Designing a minibinder for a LytTR family protein

How do you hold on to a helix whose greasy side chains sit right beside charged ones? A binder has to cover the nonpolar surface while leaving partners for any polar groups it cuts off from water. That is the problem posed by our target, a LytTR family DNA-binding domain-containing protein from Lactobacillus delbrueckii.

Target sequence: MGDQSCIYTADQKVISSEPLKYWEKQLDSALFGRVSRQYIVAYQHISDLKHNQLYLAGLKQPIQLPRRQVKAVEAAWLDYLRFYAQPL

Starting 93-residue minibinder: NLIDKIAKVDLSLSAKVAAYKFLNNNRKTFEKTPPEEYKEAFKKYVSDPKFKKKAAEEIKEVDDARDELAKKPGSDSLVKDLDEYLKVIKAAQ

Backbone model:
């Protein structure tokens, strides 16, 4: 895994030379969240979170979360599901 | 609303995720539709081959969440509400 910034969308992995801090400021924090030094994910695409591993729809391998980030990611994902998720 | 009430109960992450997904995916239907009309809406949902496997997995996850919720003190009305929604989906299988 490289040091490049990765943003997971519905059907694409976006690689960018801009630091993740830049993308955190550009993306709606209710819909997207930084989950590690290397990854920003759309909460919409999270399929599961267990054993400190974040599973994304359509992605074969999970993202290993830093242990100290797991609770914050859980809380943000639950807030997304509670307040922002809508059927299309 | 039911999600806000469930959010106050000490449930596992998986139980809360299953309940929130289920209720949000069907929020417009459940908020506007009487119980009998839910049967037709959910029959179409579970009969669609595109969604049949996904619907079965969703039902299992919500059943597990419902069982966890039922063990909590003061949860009877929440379980009744959730069971009403589940009854419609299960009848369409």
């Amino acid at each position: 895994m490289g040091d490049q910034s990765c943003i997971y969308t519905a059907d694409q992995k976006v690689i960018s030379s801009e630091p993740l801090k830049y993308w955190e400021k550009q993306l709606d924090s209710a819909l997207f969240g930084r989950v590690s030094r290397q990854y920003i994910v759309a909460y919409q695409h999270i399929s599961d979170l267990k054993h400190n591993q974040l599973y994304l729809a359509g992605l074969k391998q999970p993202i290993q979360l830093p242990r100290r980030q797991v609770k914050a990611v859980e809380a943000a994902w639950l807030d997304y599901l509670r307040f922002y998720a809508q059927p299309l | 609303n039911l999600i806000d009430k469930i959010a106050k109960v000490d449930l596992s992450l998986s139980a809360k995720v299953a309940a929130y997904k289920f209720l949000n995916n069907n929020r417009k239907t459940f908020e506007k539709t009487p119980p009998e009309e839910y049967k037709e809406a959910f029959k179409k949902y579970v009969s669609d081959p595109k969604f049949k496997k996904k619907a079965a997995e969703e039902i299992k996850e919500v059943d597990d969440a419902r069982d966890e919720l039922a063990k909590k003190p003061g949860s009877d009305s929440l379980v009744k509400d959730l069971d009403e929604y589940l009854k419609v989906i299960k009848a369409a299988q």

Every structure here, and every gain or loss in binding, comes from computation, with no measurement to confirm it.

At the start, the binder's first helix meets target R82 through I3, A7 and a salt bridge from D4. Its second helix lays L13, K16, V17, Y20 and K21 across a patch that includes target W77, L78 and L81, while N24 and R27 add hydrogen bonds. In each round, a script mutates the working design, meaning the best binder so far, and the variant is compared with it. Mutations always refer to the binder.

1. Q: What does N24Q, in helix 2, do? A: It is predicted to improve binding. N24 hydrogen-bonds to the backbone of target L81, and Q24 keeps that bond while also reaching the backbone of R82. Glutamine carries the same amide on a longer arm, which plausibly suits the carbonyls exposed near the end of the target helix. Binder K28 also comes to rest against target P87. N24Q enters the working design.

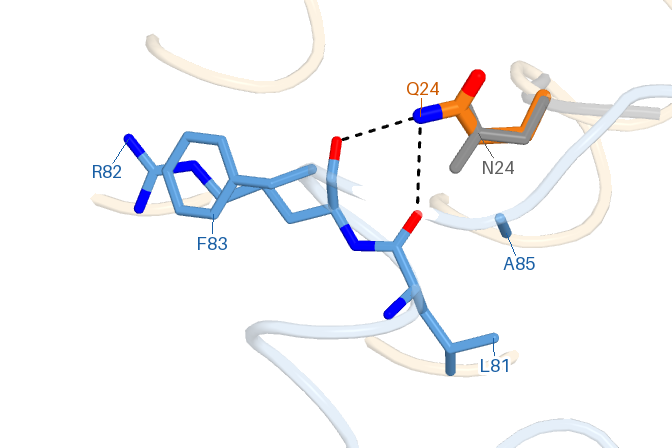
N24Q beside target L81, R82, F83 and A85, with the old side chain in gray, the new one in orange and target residues in blue. Here and below, any dashes link polar atoms that lie close in one sampled model; only those that persist from model to model count as bonds in the text.

2. Q: How does Y20L, one helical turn earlier, compare? A: The variant is expected to be a weaker binder. The tyrosine spans target L78, L81 and R82, whereas leucine reaches only L81. A broad ring can cover both leucines and the hydrocarbon stem of an arginine, so hydrophobicity without that reach seems insufficient. Y20 stays.

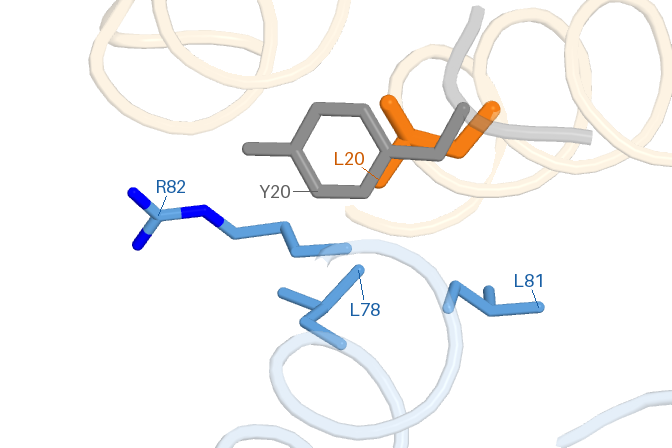
Y20L with target L78, L81 and R82.

3. Q: What comes of Y45R + K54F, in helices 3 and 4? A: The pair scores above the working design. Neither original residue has a lasting contact with the target. Now F54 sits against L88, the target's last residue, and R45 just grazes it. A phenyl ring is a natural partner for leucine, but neither mutation is tested alone, so the credit is shared. Both carry forward.

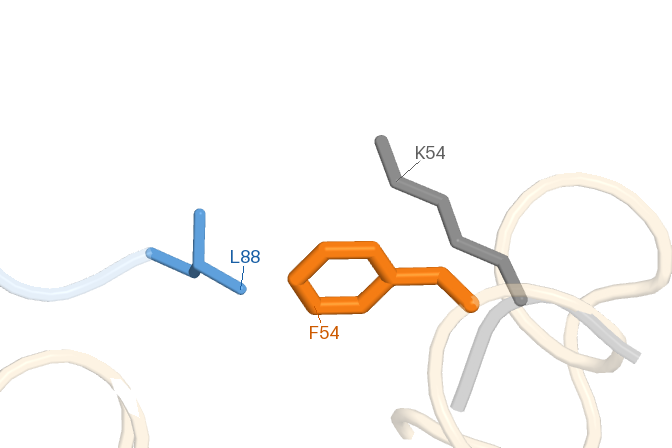
K54F near target L88, with the old binder superimposed on the new pose.

4. Q: What about R27V + K28I, in helix 2? A: Together they are computed to be strongly unfavorable. In the working design, both original side chains lie against target P87. The variant has no reliable bound model, so its contacts cannot be read. Short, β-branched residues may lack the reach of arginine and lysine, and they suit a helix less well. Both mutations are dropped.

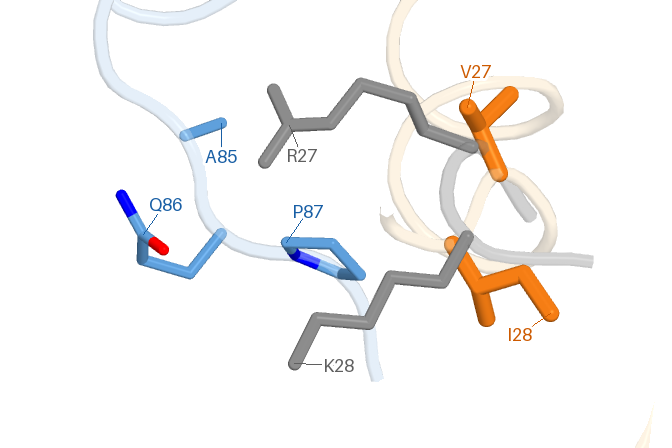
R27V + K28I overlaid on the earlier pose, with target A85, Q86 and P87.

5. Q: How does L13I + L86W, in helices 2 and 5, fare? A: It scores far below the working design. Binder L13 rests on target E74 and L78, while binder L86 has no regular target contact. The variant cannot be placed with confidence. A change of shape at 13 could spoil the fit, or the bulky tryptophan could disturb the binder's own fold. Neither is kept.

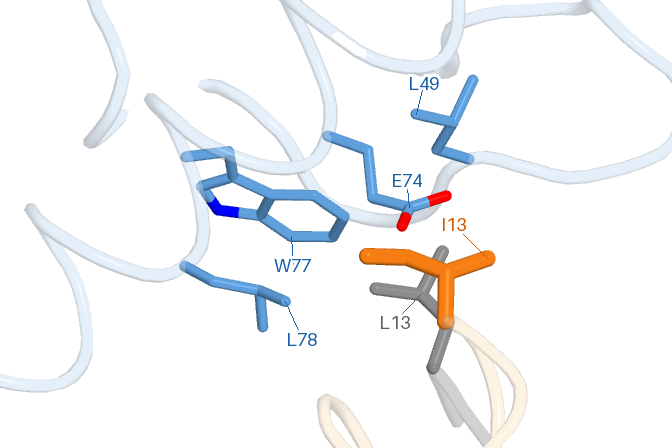
L13I with target L49, E74, W77 and L78.

6. Q: And A7G + L13M, in helices 1 and 2? A: This pair is predicted to impair binding severely, and its placement is uncertain. Glycine removes the methyl group that A7 sets against target R82 and tends to loosen helices. Methionine stays nonpolar but is more flexible than the leucine that meets E74 and L78. Either could matter, and the working design stands.

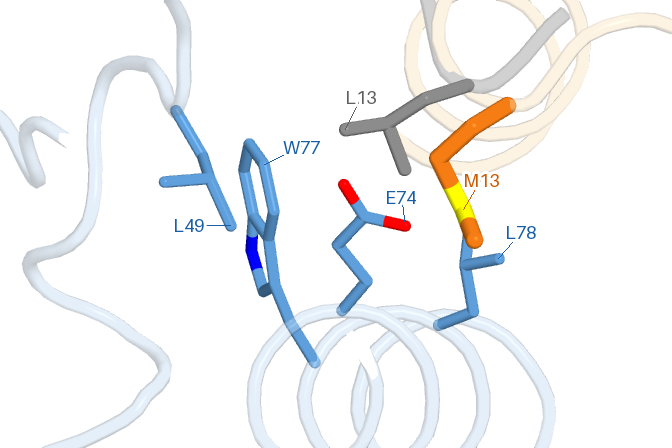
L13M superimposed on the earlier pose, near target L49, E74, W77 and L78.

7. Q: What happens with D4G + L13Y? A: The result is expected to be a much weaker binder. Glycine cannot replace the salt bridge from D4 to target R82, and tyrosine brings a large ring to the spot leucine fills beside E74 and L78. With no trustworthy complex to inspect, lost charge pairing and crowding both remain possible causes. The variant is discarded.

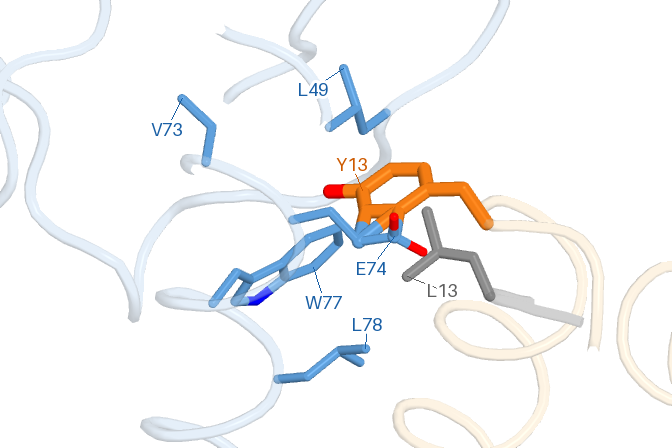
L13Y among target L49, V73, E74, W77 and L78.

8. Q: Where does L13N + K16R, both in helix 2, land? A: Far below the working design in predicted binding, with no dependable pose. Both original residues touch target L78. Arginine preserves the charge at 16 but has a bulkier tip, and asparagine puts a polar amide where leucine offered a nonpolar surface. Poorer cover for L78 is a reasonable guess. L13 and K16 remain.

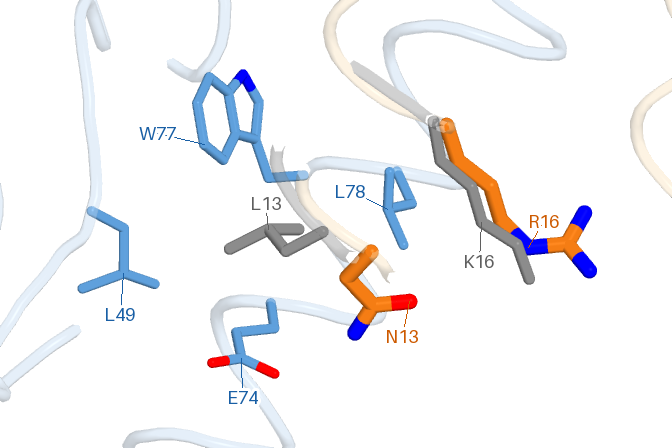
L13N + K16R placed on the earlier pose, with target L49, E74, W77 and L78.

9. Q: What is the effect of D4E + L13E? A: It is computed to be highly unfavorable, and no convincing complex emerges. Glutamate at 4 retains the charge that pairs with target R82, though at a different distance. At 13 it would bring a negative charge beside target E74 and the greasy L78, a likely mismatch. The pair is set aside.

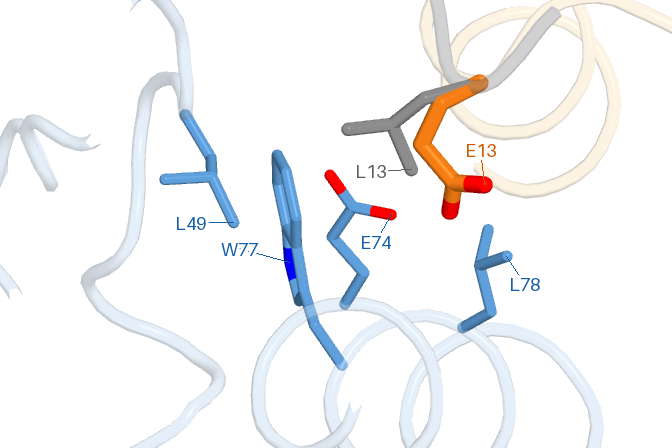
L13E overlaid on the earlier pose, facing target L49, E74, W77 and L78.

10. Q: How about L13I + K21G? A: Binding is predicted to be greatly impaired, and the binder's position is unresolved. Besides reshaping the contact with target E74 and L78, the pair removes the lysine stem that leans on L81 and puts glycine in mid-helix. Five different replacements for L13 have now fared badly, suggesting a snug fit for leucine, but each came with a second mutation. Nothing carries forward.

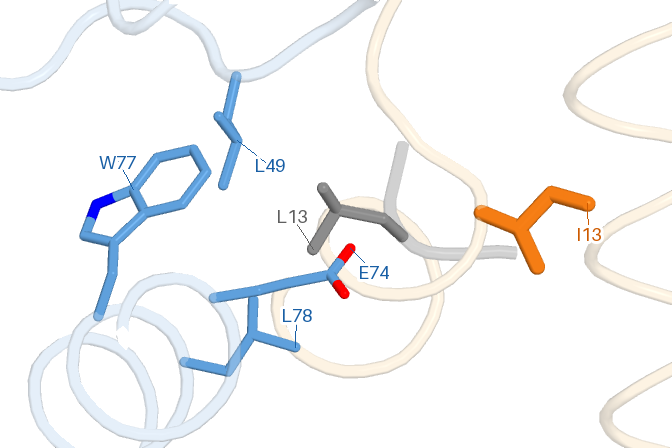
L13I alongside target L49, E74, W77 and L78.

11. Q: What does Q24D do on its own? A: It is expected to make a far weaker binder. Q24 hydrogen-bonds to the backbone of target L81 and R82 and touches A85, while the variant gives no credible bound structure. Aspartate is shorter, negatively charged and normally unable to donate a hydrogen bond to a carbonyl. Together with round 1, this suggests that the position needs a donor and benefits from reach. Q24 stays.

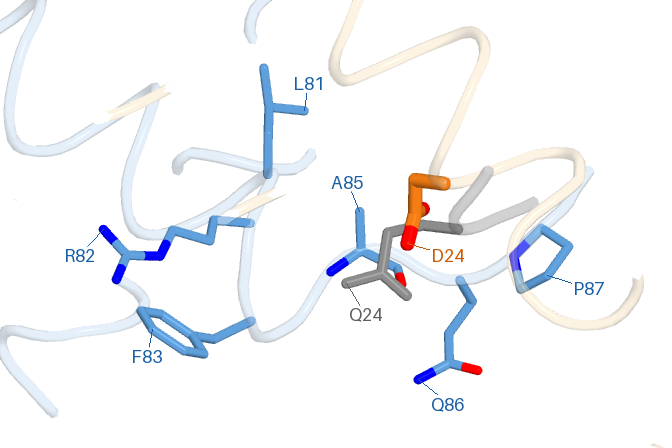
Q24D near target L81, R82, F83, A85, Q86 and P87.

12. Q: How does Y20K + F54Y perform? A: It scores well below the working design, by a large margin and without a reliable pose. Lysine gives up the ring covering target L78, L81 and R82 and brings positive charge near that arginine. F54Y adds a hydroxyl to the ring that meets L88. Round 2 makes the loss of Y20 a plausible culprit, though F54Y may contribute. Both are dropped.

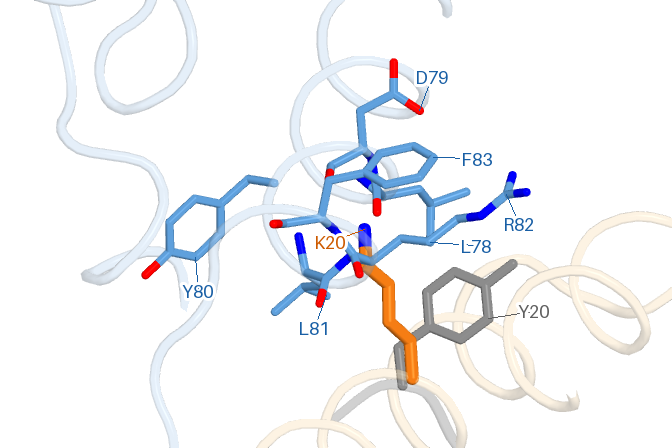
Y20K superimposed on the earlier pose, with target residues L78 through F83.

13. Q: What follows from D4E + R27M? A: The combination is computed to be very unfavorable, leaving the binding mode in doubt. A longer acid may misalign the salt bridge to target R82. Methionine could in principle lie against P87 as R27 does, but it lacks arginine's charge and hydrogen-bond donors. The two effects cannot be separated, and D4 and R27 are retained.

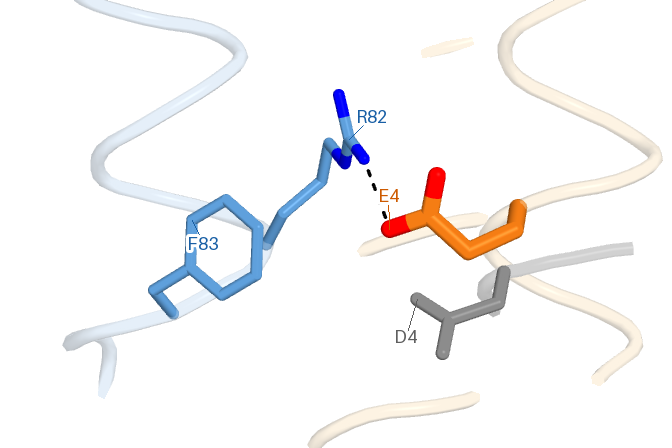
D4E next to target R82 and F83.

14. Q: What about K21I + N25R, a turn apart in helix 2? A: The variant is expected to be a much weaker binder and cannot be confidently positioned. In the working design, K21 leans on target L81, while N25 nestles against L88 and makes a backbone-to-backbone hydrogen bond with it. That bond needs no particular side chain, but a bulky arginine might displace the target's tail. Branched isoleucine may also fit poorly at 21. Neither is adopted.

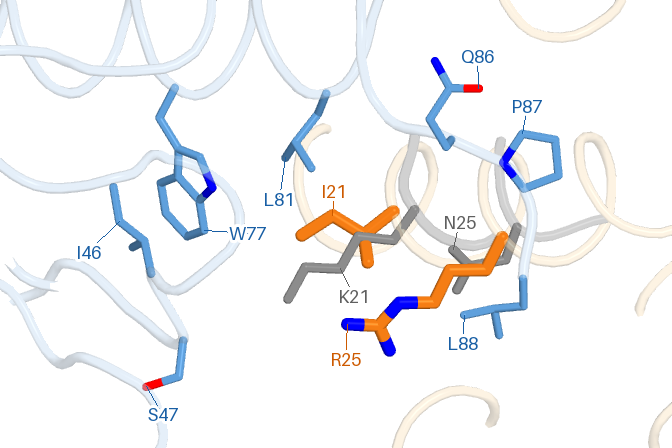
K21I + N25R overlaid on the earlier pose, with target I46, S47, W77, L81 and Q86 through L88.

15. Q: What does T29I + Y85K, in helices 2 and 5, bring? A: It is predicted to improve binding. Neither position touches the target consistently, before or after. Elsewhere, binder R27 gains a hydrogen bond to the backbone of target A85, and binder Y38 settles against P87 and L88. A shift within the binder may be responsible, but the contacts do not reveal how, or which mutation matters. Both join the working design.

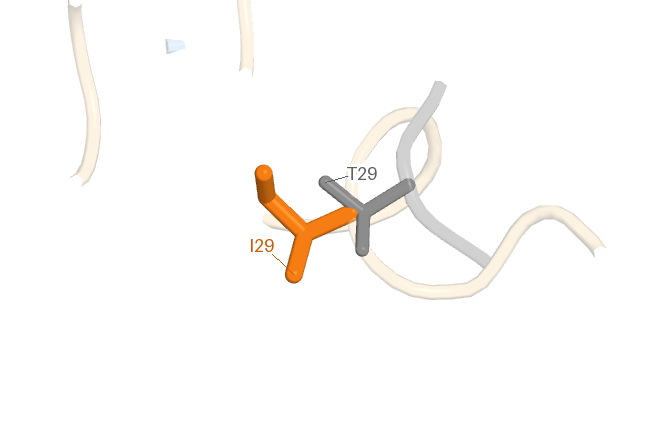
T29I, with no target residue near enough to be drawn.

16. Q: How does V17M + R27L, both in helix 2, turn out? A: It scores far below the working design, with no trustworthy placement. V17 fits against target W77 and L81, where a longer methionine may be crowded. Leucine cannot reproduce arginine's side-chain hydrogen bonding, and R27 both bonds to the A85 backbone and touches P87. Every replacement of R27 has fared badly, though none was made alone. The pair is discarded.

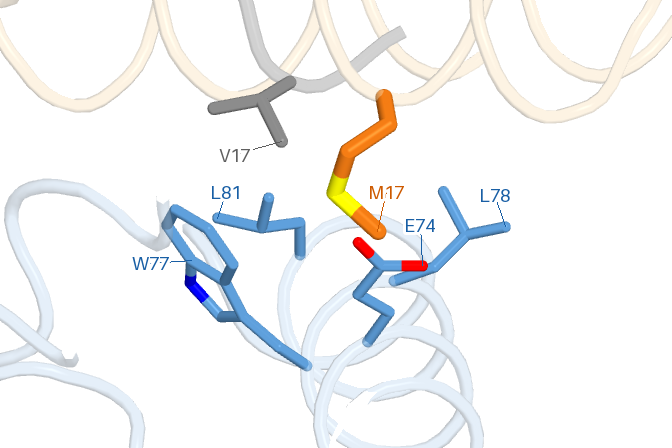
V17M with target E74, W77, L78 and L81.

The best design overall comes from round 15 and carries N24Q + T29I + Y45R + K54F + Y85K. It is expected to be a far stronger binder than the starting design, and its interface is modelled with confidence.

Final sequence: NLIDKIAKVDLSLSAKVAAYKFLQNNRKIFEKTPPEEYKEAFKKRVSDPKFKKFAAEEIKEVDDARDELAKKPGSDSLVKDLDEKLKVIKAAQ

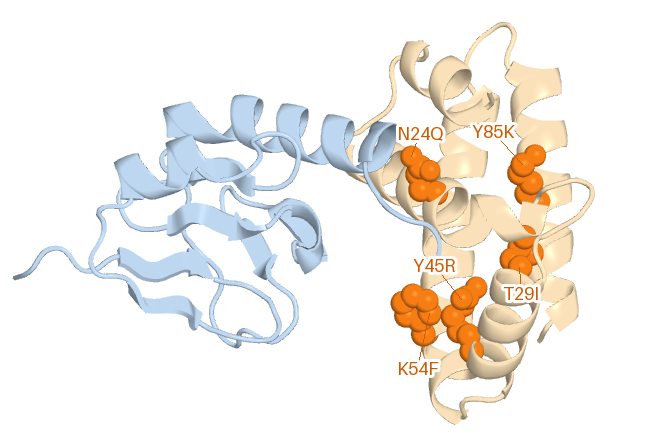
The final complex, with the target in pale blue, the binder in pale orange and side chains that differ from the start as orange spheres.

So what does this target want? The predictions favor close nonpolar cover for target W77, L78 and L81: leucine at binder position 13, compact valine at 17 and a broad aromatic ring at 20, flanked by the stems of K16 and K21. K21 also hydrogen-bonds to the target's S47 backbone in the final model. Target R82 is met by the acid D4, with I3, A7 and Y20 around it. At 24, the favored side chain is a long, neutral hydrogen-bond donor.

The predictions also favor holding the target's tail, A85 through L88, with N25, the long side chains of R27 and K28, the ring of Y38, and R45. F54 remains in the sequence, but its contact with L88 is absent from the final model.

The clearest things to avoid, each predicted from a single mutation, are an acid at 24 and shrinking Y20 to leucine. The paired mutations argue more tentatively against replacing L13 or D4, putting a nonpolar residue at 27, or introducing glycine into the contact helices.